The starting design was a 116-residue nanobody directed at an N-acetyltransferase from Pseudoclavibacter. All structures and effects on binding described here came from a prediction model, and none was measured at the bench.

Target sequence: MDGMSGTVFRQDTESERFVLRDEEGALLSAVDYRVNGPVIALTHVFTPPALRGRGWAAEAMRHTVDHIAQQGDLRVRPSCWYAARWFERHPERASLLVDASAAH

Starting nanobody: EVQLVESGGGQVETGGSLRLSCQASGSTDSISVMAWFRQRPGKEREFVATIESSDGSTTYGSSVKGRFTISRDNAKSTVYLQMNSLKPEDTAVYYCYAFYGFNPSWGQGTQVTVSS

Residues are numbered sequentially along each chain, not by an antibody scheme. The nanobody lay against the target's C-terminal region. In CDR3, Phe102 touched target Cys80, Trp81 and Ala84, Phe99 met target Glu88 and Leu97, and Asn103 and Pro104 rested on target Ala100 and Leu97, respectively. The binder's Val33 and Thr50 flanked target Pro91, while its Phe37, Tyr97 and Trp106 surrounded target Ala94. Binder Ser32 hydrogen-bonded to target Glu88, and framework Phe47 lay on target Glu92. Each trial mutated the parent, meaning the best nanobody up to that point.

The first trial, Pro104Met in CDR3, was predicted to destabilize the complex. Proline had rested against target Leu97, whereas the methionine variant could not be placed reliably. A long, flexible side chain may have fitted poorly there.

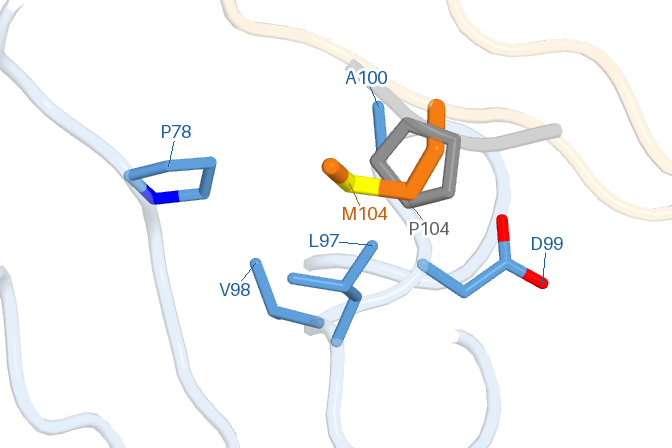
Pro104Met near target Leu97, Val98 and Asp99, with the old side chain gray, the new one orange and target residues blue. Throughout, dashed lines are the polar contacts of just the one model drawn; some don't hold up in repeat predictions, and the text doesn't count them.

Tyr97Val, at the base of CDR3, was expected to give a weaker binder. The tyrosine had covered target Ala94, and without it the binding position became uncertain. Valine was probably too short to replace the ring.

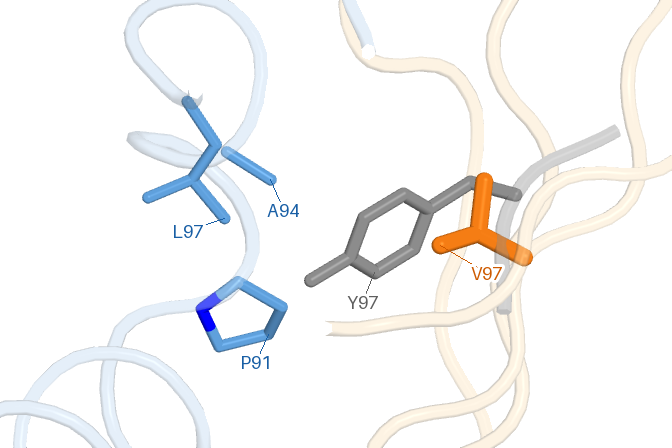
Tyr97Val with target Pro91, Ala94 and Leu97.

In CDR1, Val33Ile was expected to hurt. Valine had sat against target Pro91, and one extra carbon left the model unsure of the pose. That suggested a snug fit with little room to spare.

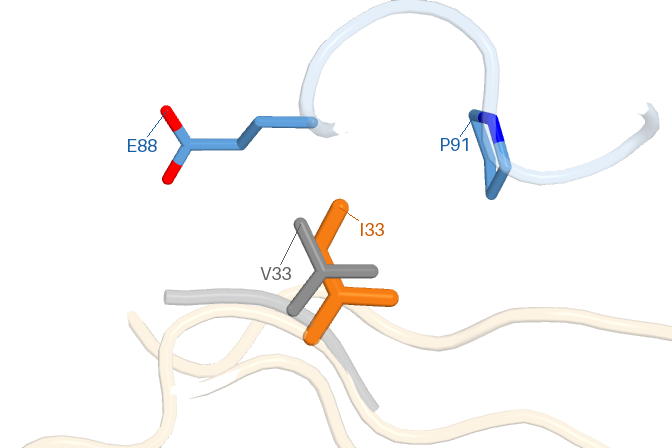
Val33Ile beside target Glu88 and Pro91.

Pro104Ile left predicted stability about unchanged. Isoleucine kept the contact with target Leu97, reached Val98 and Asp99, and formed a backbone-to-backbone hydrogen bond with target Ala100. Elsewhere, binder Phe37 and Phe47 picked up target Pro91, and target Glu88 traded packing with Ser32 for packing with Val33. The added contacts brought no net benefit, so proline stayed.

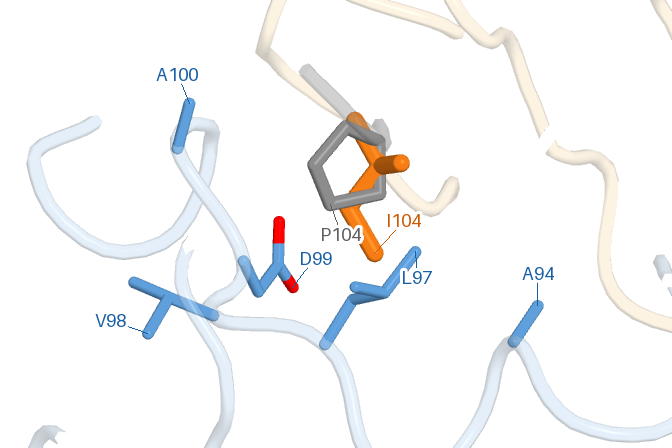
Pro104Ile with target Leu97, Val98, Asp99 and Ala100.

Phe102Trp, in the middle of CDR3, was predicted to stabilize the complex. Tryptophan retained phenylalanine's contacts with target Cys80, Trp81 and Ala84 and also touched Ser79. Its broader ring probably covered this largely nonpolar patch more fully. The variant became the parent.

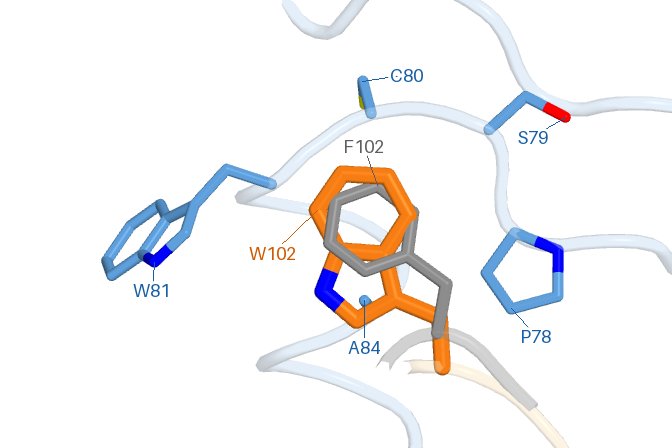
Phe102Trp against target Ser79, Cys80, Trp81 and Ala84.

With Pro104Ala, the nanobody was expected to be a stronger binder. Alanine still touched target Leu97 and added a backbone hydrogen bond with target Ala100, while binder Trp106 gained packing on target Asp99 and a backbone hydrogen bond to Ser101. Unlike proline, alanine has a backbone NH to donate. Isoleucine had also bonded to Ala100 without an advantage, so small size probably mattered too. The mutation was carried forward.

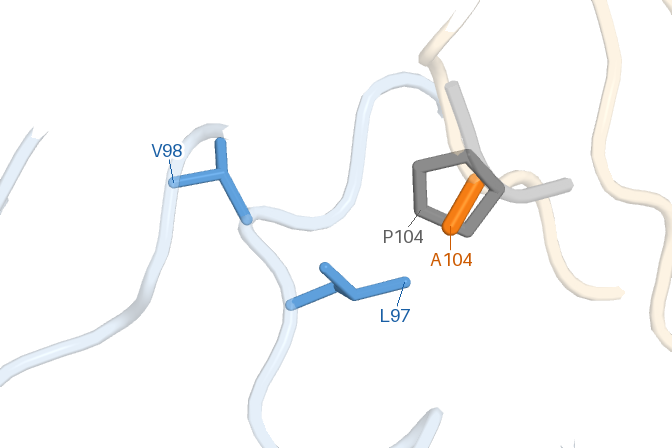
Pro104Ala next to target Leu97 and Val98.

Ser105Gly, at the end of CDR3, was expected to help. Serine had only grazed target Asp99, Ala100 and Ser101, and glycine merely brushed Ser101, so the contacts offered no explanation. Dropping the side chain may have let the backbone settle more easily beside the target's tail. Glycine joined the parent.

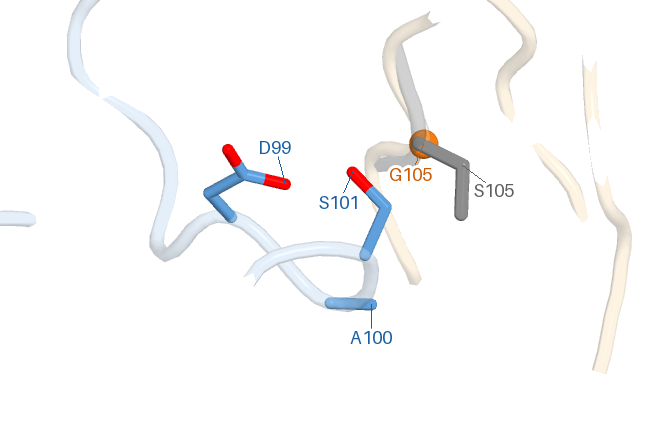
Ser105Gly alongside target Asp99, Ala100 and Ser101.

A weaker binder was expected from Val33Asn. Asparagine hydrogen-bonded to the backbone of target Glu88 but gave up valine's packing on target Pro91. The polar bond apparently did not make up for a close nonpolar fit against the proline ring.

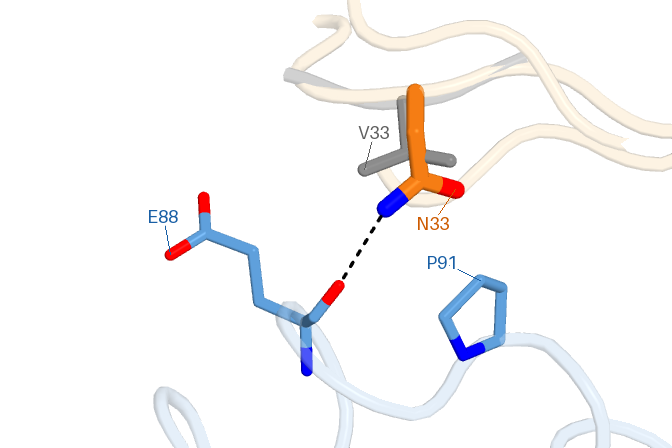
Val33Asn with target Glu88 and Pro91.

Trp102Arg was predicted to destabilize the complex. Arginine still lay along target Ser79, Cys80 and Ala84 and hydrogen-bonded to the Ser79 backbone, but it lost the contact with target Trp81. A slender, charged side chain seemed a poor substitute for a broad aromatic face.

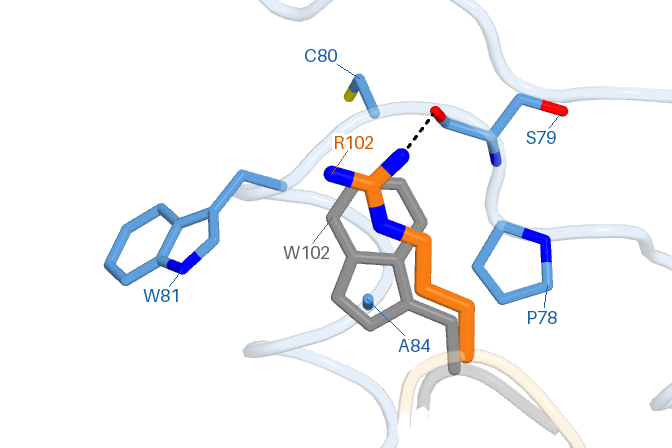
Trp102Arg near target Ser79, Cys80, Trp81 and Ala84.

Phe99Leu, in CDR3, was expected to hurt badly. In the parent, the phenylalanine ring touched target Ala84, Phe87, Glu88 and Leu97, and with leucine no dependable pose emerged. Leucine is hydrophobic too, but probably lacked the size and flat shape to bridge these residues.

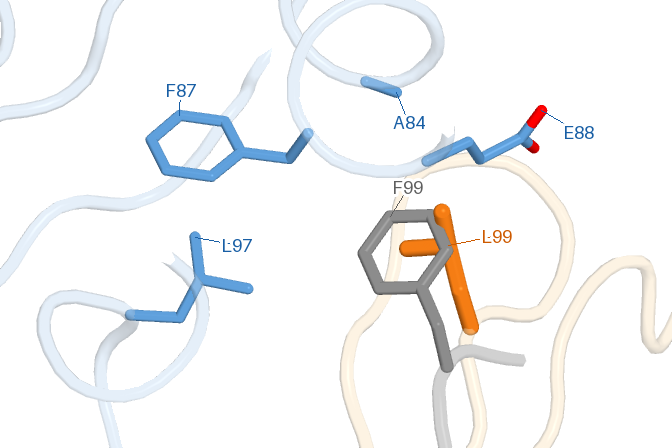
Phe99Leu among target Ala84, Phe87, Glu88 and Leu97.

For Gly105Asn, the prediction was a less stable complex. Glycine had skimmed target Ser101, and asparagine made only glancing contact with that residue and target Ala100. As with serine, a side chain here appeared to cost something without finding a useful partner.

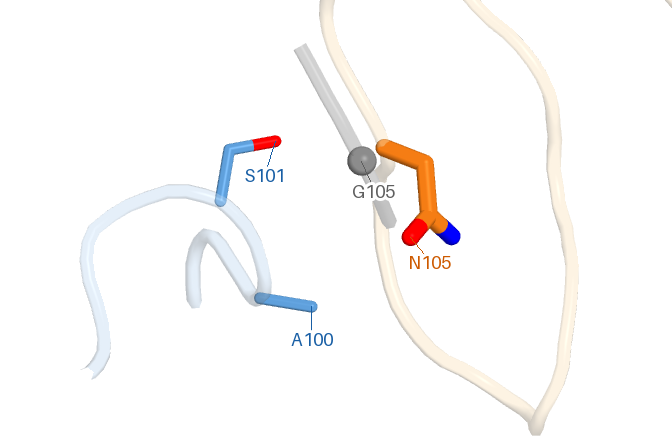
Gly105Asn beside target Ala100 and Ser101.

Phe99Met was predicted to destabilize the complex severely. The ring that had spanned target Ala84, Phe87, Glu88 and Leu97 was gone, and the model could not settle on a binding position. Together with the leucine result, this pointed to a need for a rigid aromatic group.

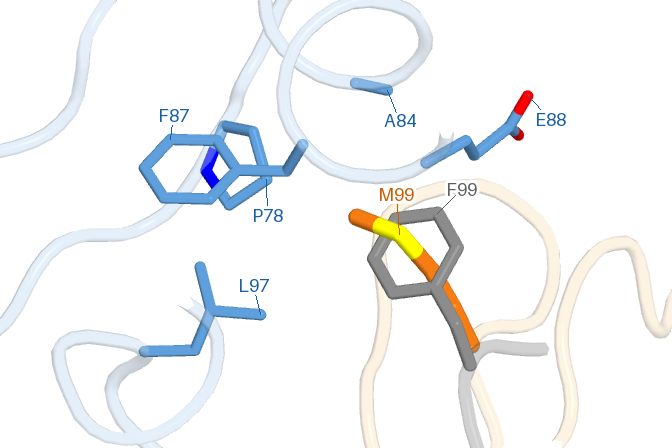
Phe99Met with target Ala84, Phe87, Glu88 and Leu97.

The reversion Trp102Phe was expected to yield a weaker binder. Both rings touched target Ser79, Cys80, Trp81 and Ala84 this time. Tryptophan's advantage therefore probably came from how much surface it covered, rather than from simply reaching Ser79.

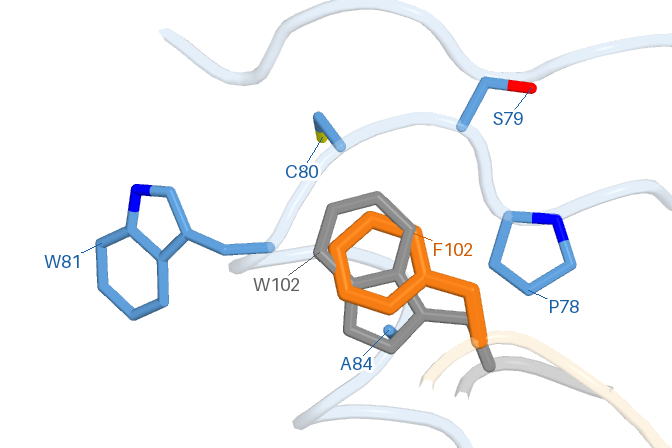
Trp102Phe against target Ser79, Cys80, Trp81 and Ala84.

Ala104Phe was expected to produce a much weaker binder. Phenylalanine touched target Pro78 and Val98 as well as Leu97, but the backbone bond with target Ala100 disappeared. Binder Phe99 lost target Leu97, and Trp102 lost target Ser79 and Cys80. New contacts did form, including a salt bridge from framework Arg45 to target Asp99. Even so, the bulky ring seemed to have pushed more valuable side chains out of place.

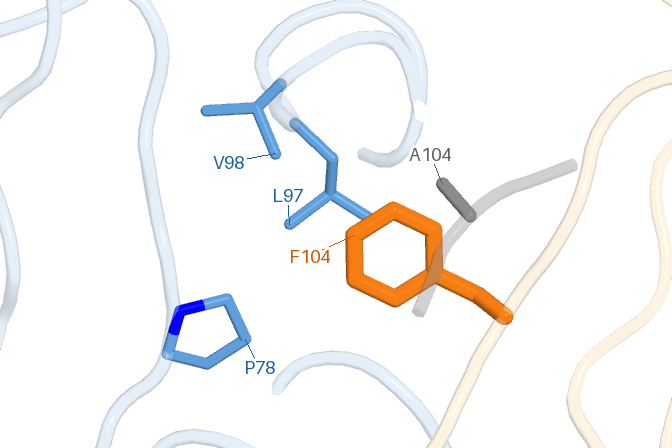
Ala104Phe near target Pro78, Leu97 and Val98.

A large loss of stability was predicted for Tyr97Asn. Tyrosine had lain over target Ala94, and the asparagine variant had no trustworthy pose. Like valine, this small side chain presumably could not fill the space left by the ring.

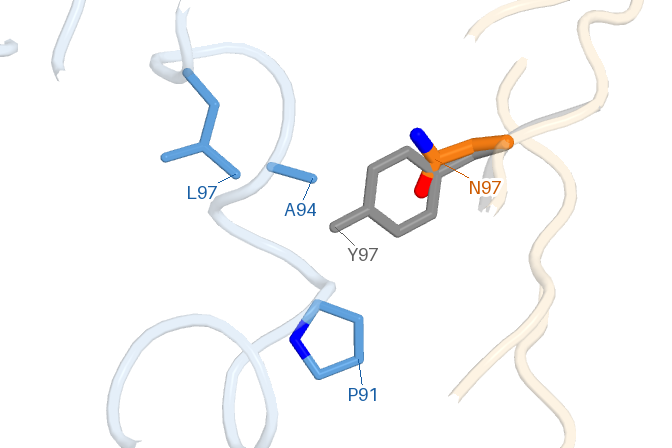
Tyr97Asn, overlaid on the parent's pose, with target Pro91, Ala94 and Leu97.

Tyr100Arg, also in CDR3, was expected to hurt considerably. The tyrosine had made only marginal contact with target Ala100, yet replacing it left the pose in doubt. Its contacts did not account for this, though the ring may have supported the shape of the loop.

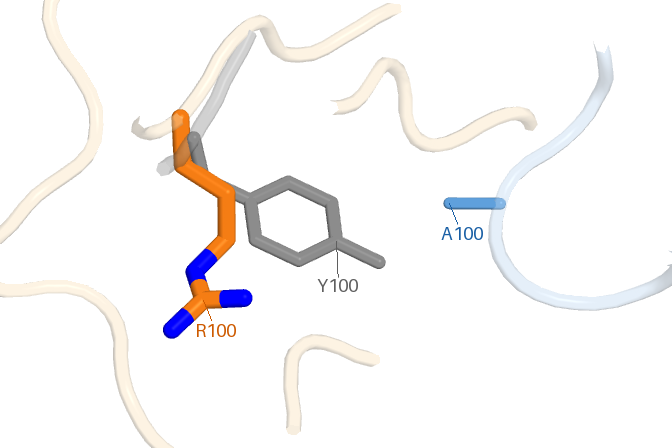
Tyr100Arg near target Ala100.

In CDR2, Thr50Ser was predicted to stabilize the complex. Threonine and serine both touched target Pro91, so the contacts did not reveal why. Removing a methyl group may have eased crowding around the proline. This mutation was kept.

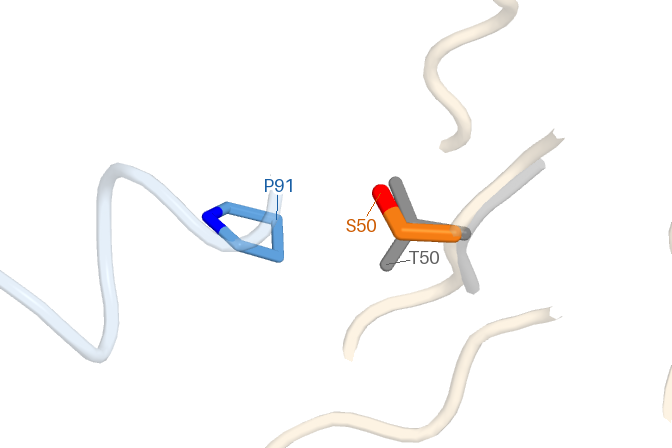
Thr50Ser beside target Pro91.

The best design overall combined Thr50Ser, Phe102Trp, Pro104Ala and Ser105Gly. It was expected to be a much stronger binder than the starting nanobody, and its interface was modelled with confidence.

Final nanobody: EVQLVESGGGQVETGGSLRLSCQASGSTDSISVMAWFRQRPGKEREFVASIESSDGSTTYGSSVKGRFTISRDNAKSTVYLQMNSLKPEDTAVYYCYAFYGWNAGWGQGTQVTVSS

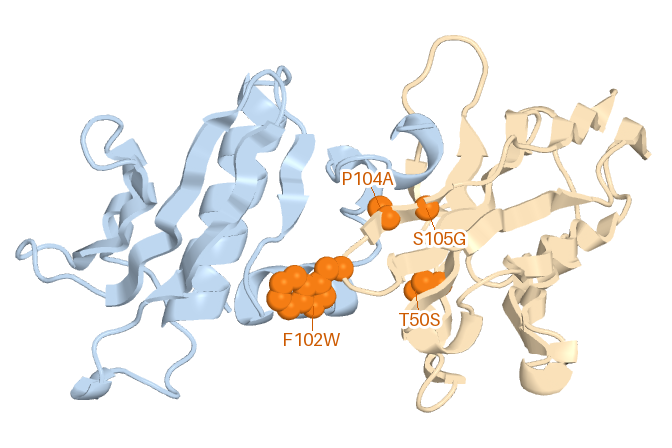
The final complex, with the target pale blue, the binder pale orange and side chains that differ from the start shown as orange spheres.

The predictions favored aromatic side chains at three binder positions: Phe99 across target Ala84, Phe87, Glu88 and Leu97, Trp102 over the target's Ser79 to Trp81 and Ala84, and Tyr97 on target Ala94. Binder Tyr100 also seemed worth preserving despite its slight contact. Around these rings, they favored small residues: Val33 and Ser50 against target Pro91, and Ala104 and Gly105 along the target's tail, where the backbone bonded to Ala100. The final model also held a hydrogen bond from binder Ser32 to target Glu88 and a salt bridge from binder Glu52 to target Arg89, though no trial tested either.

The predictions argued against replacing the aromatic rings with aliphatic or polar groups, adding bulk at binder positions 33, 104 or 105, and trading nonpolar packing for a single hydrogen bond. On this target, additional contacts were a poor guide if they displaced the rings that carried the interface.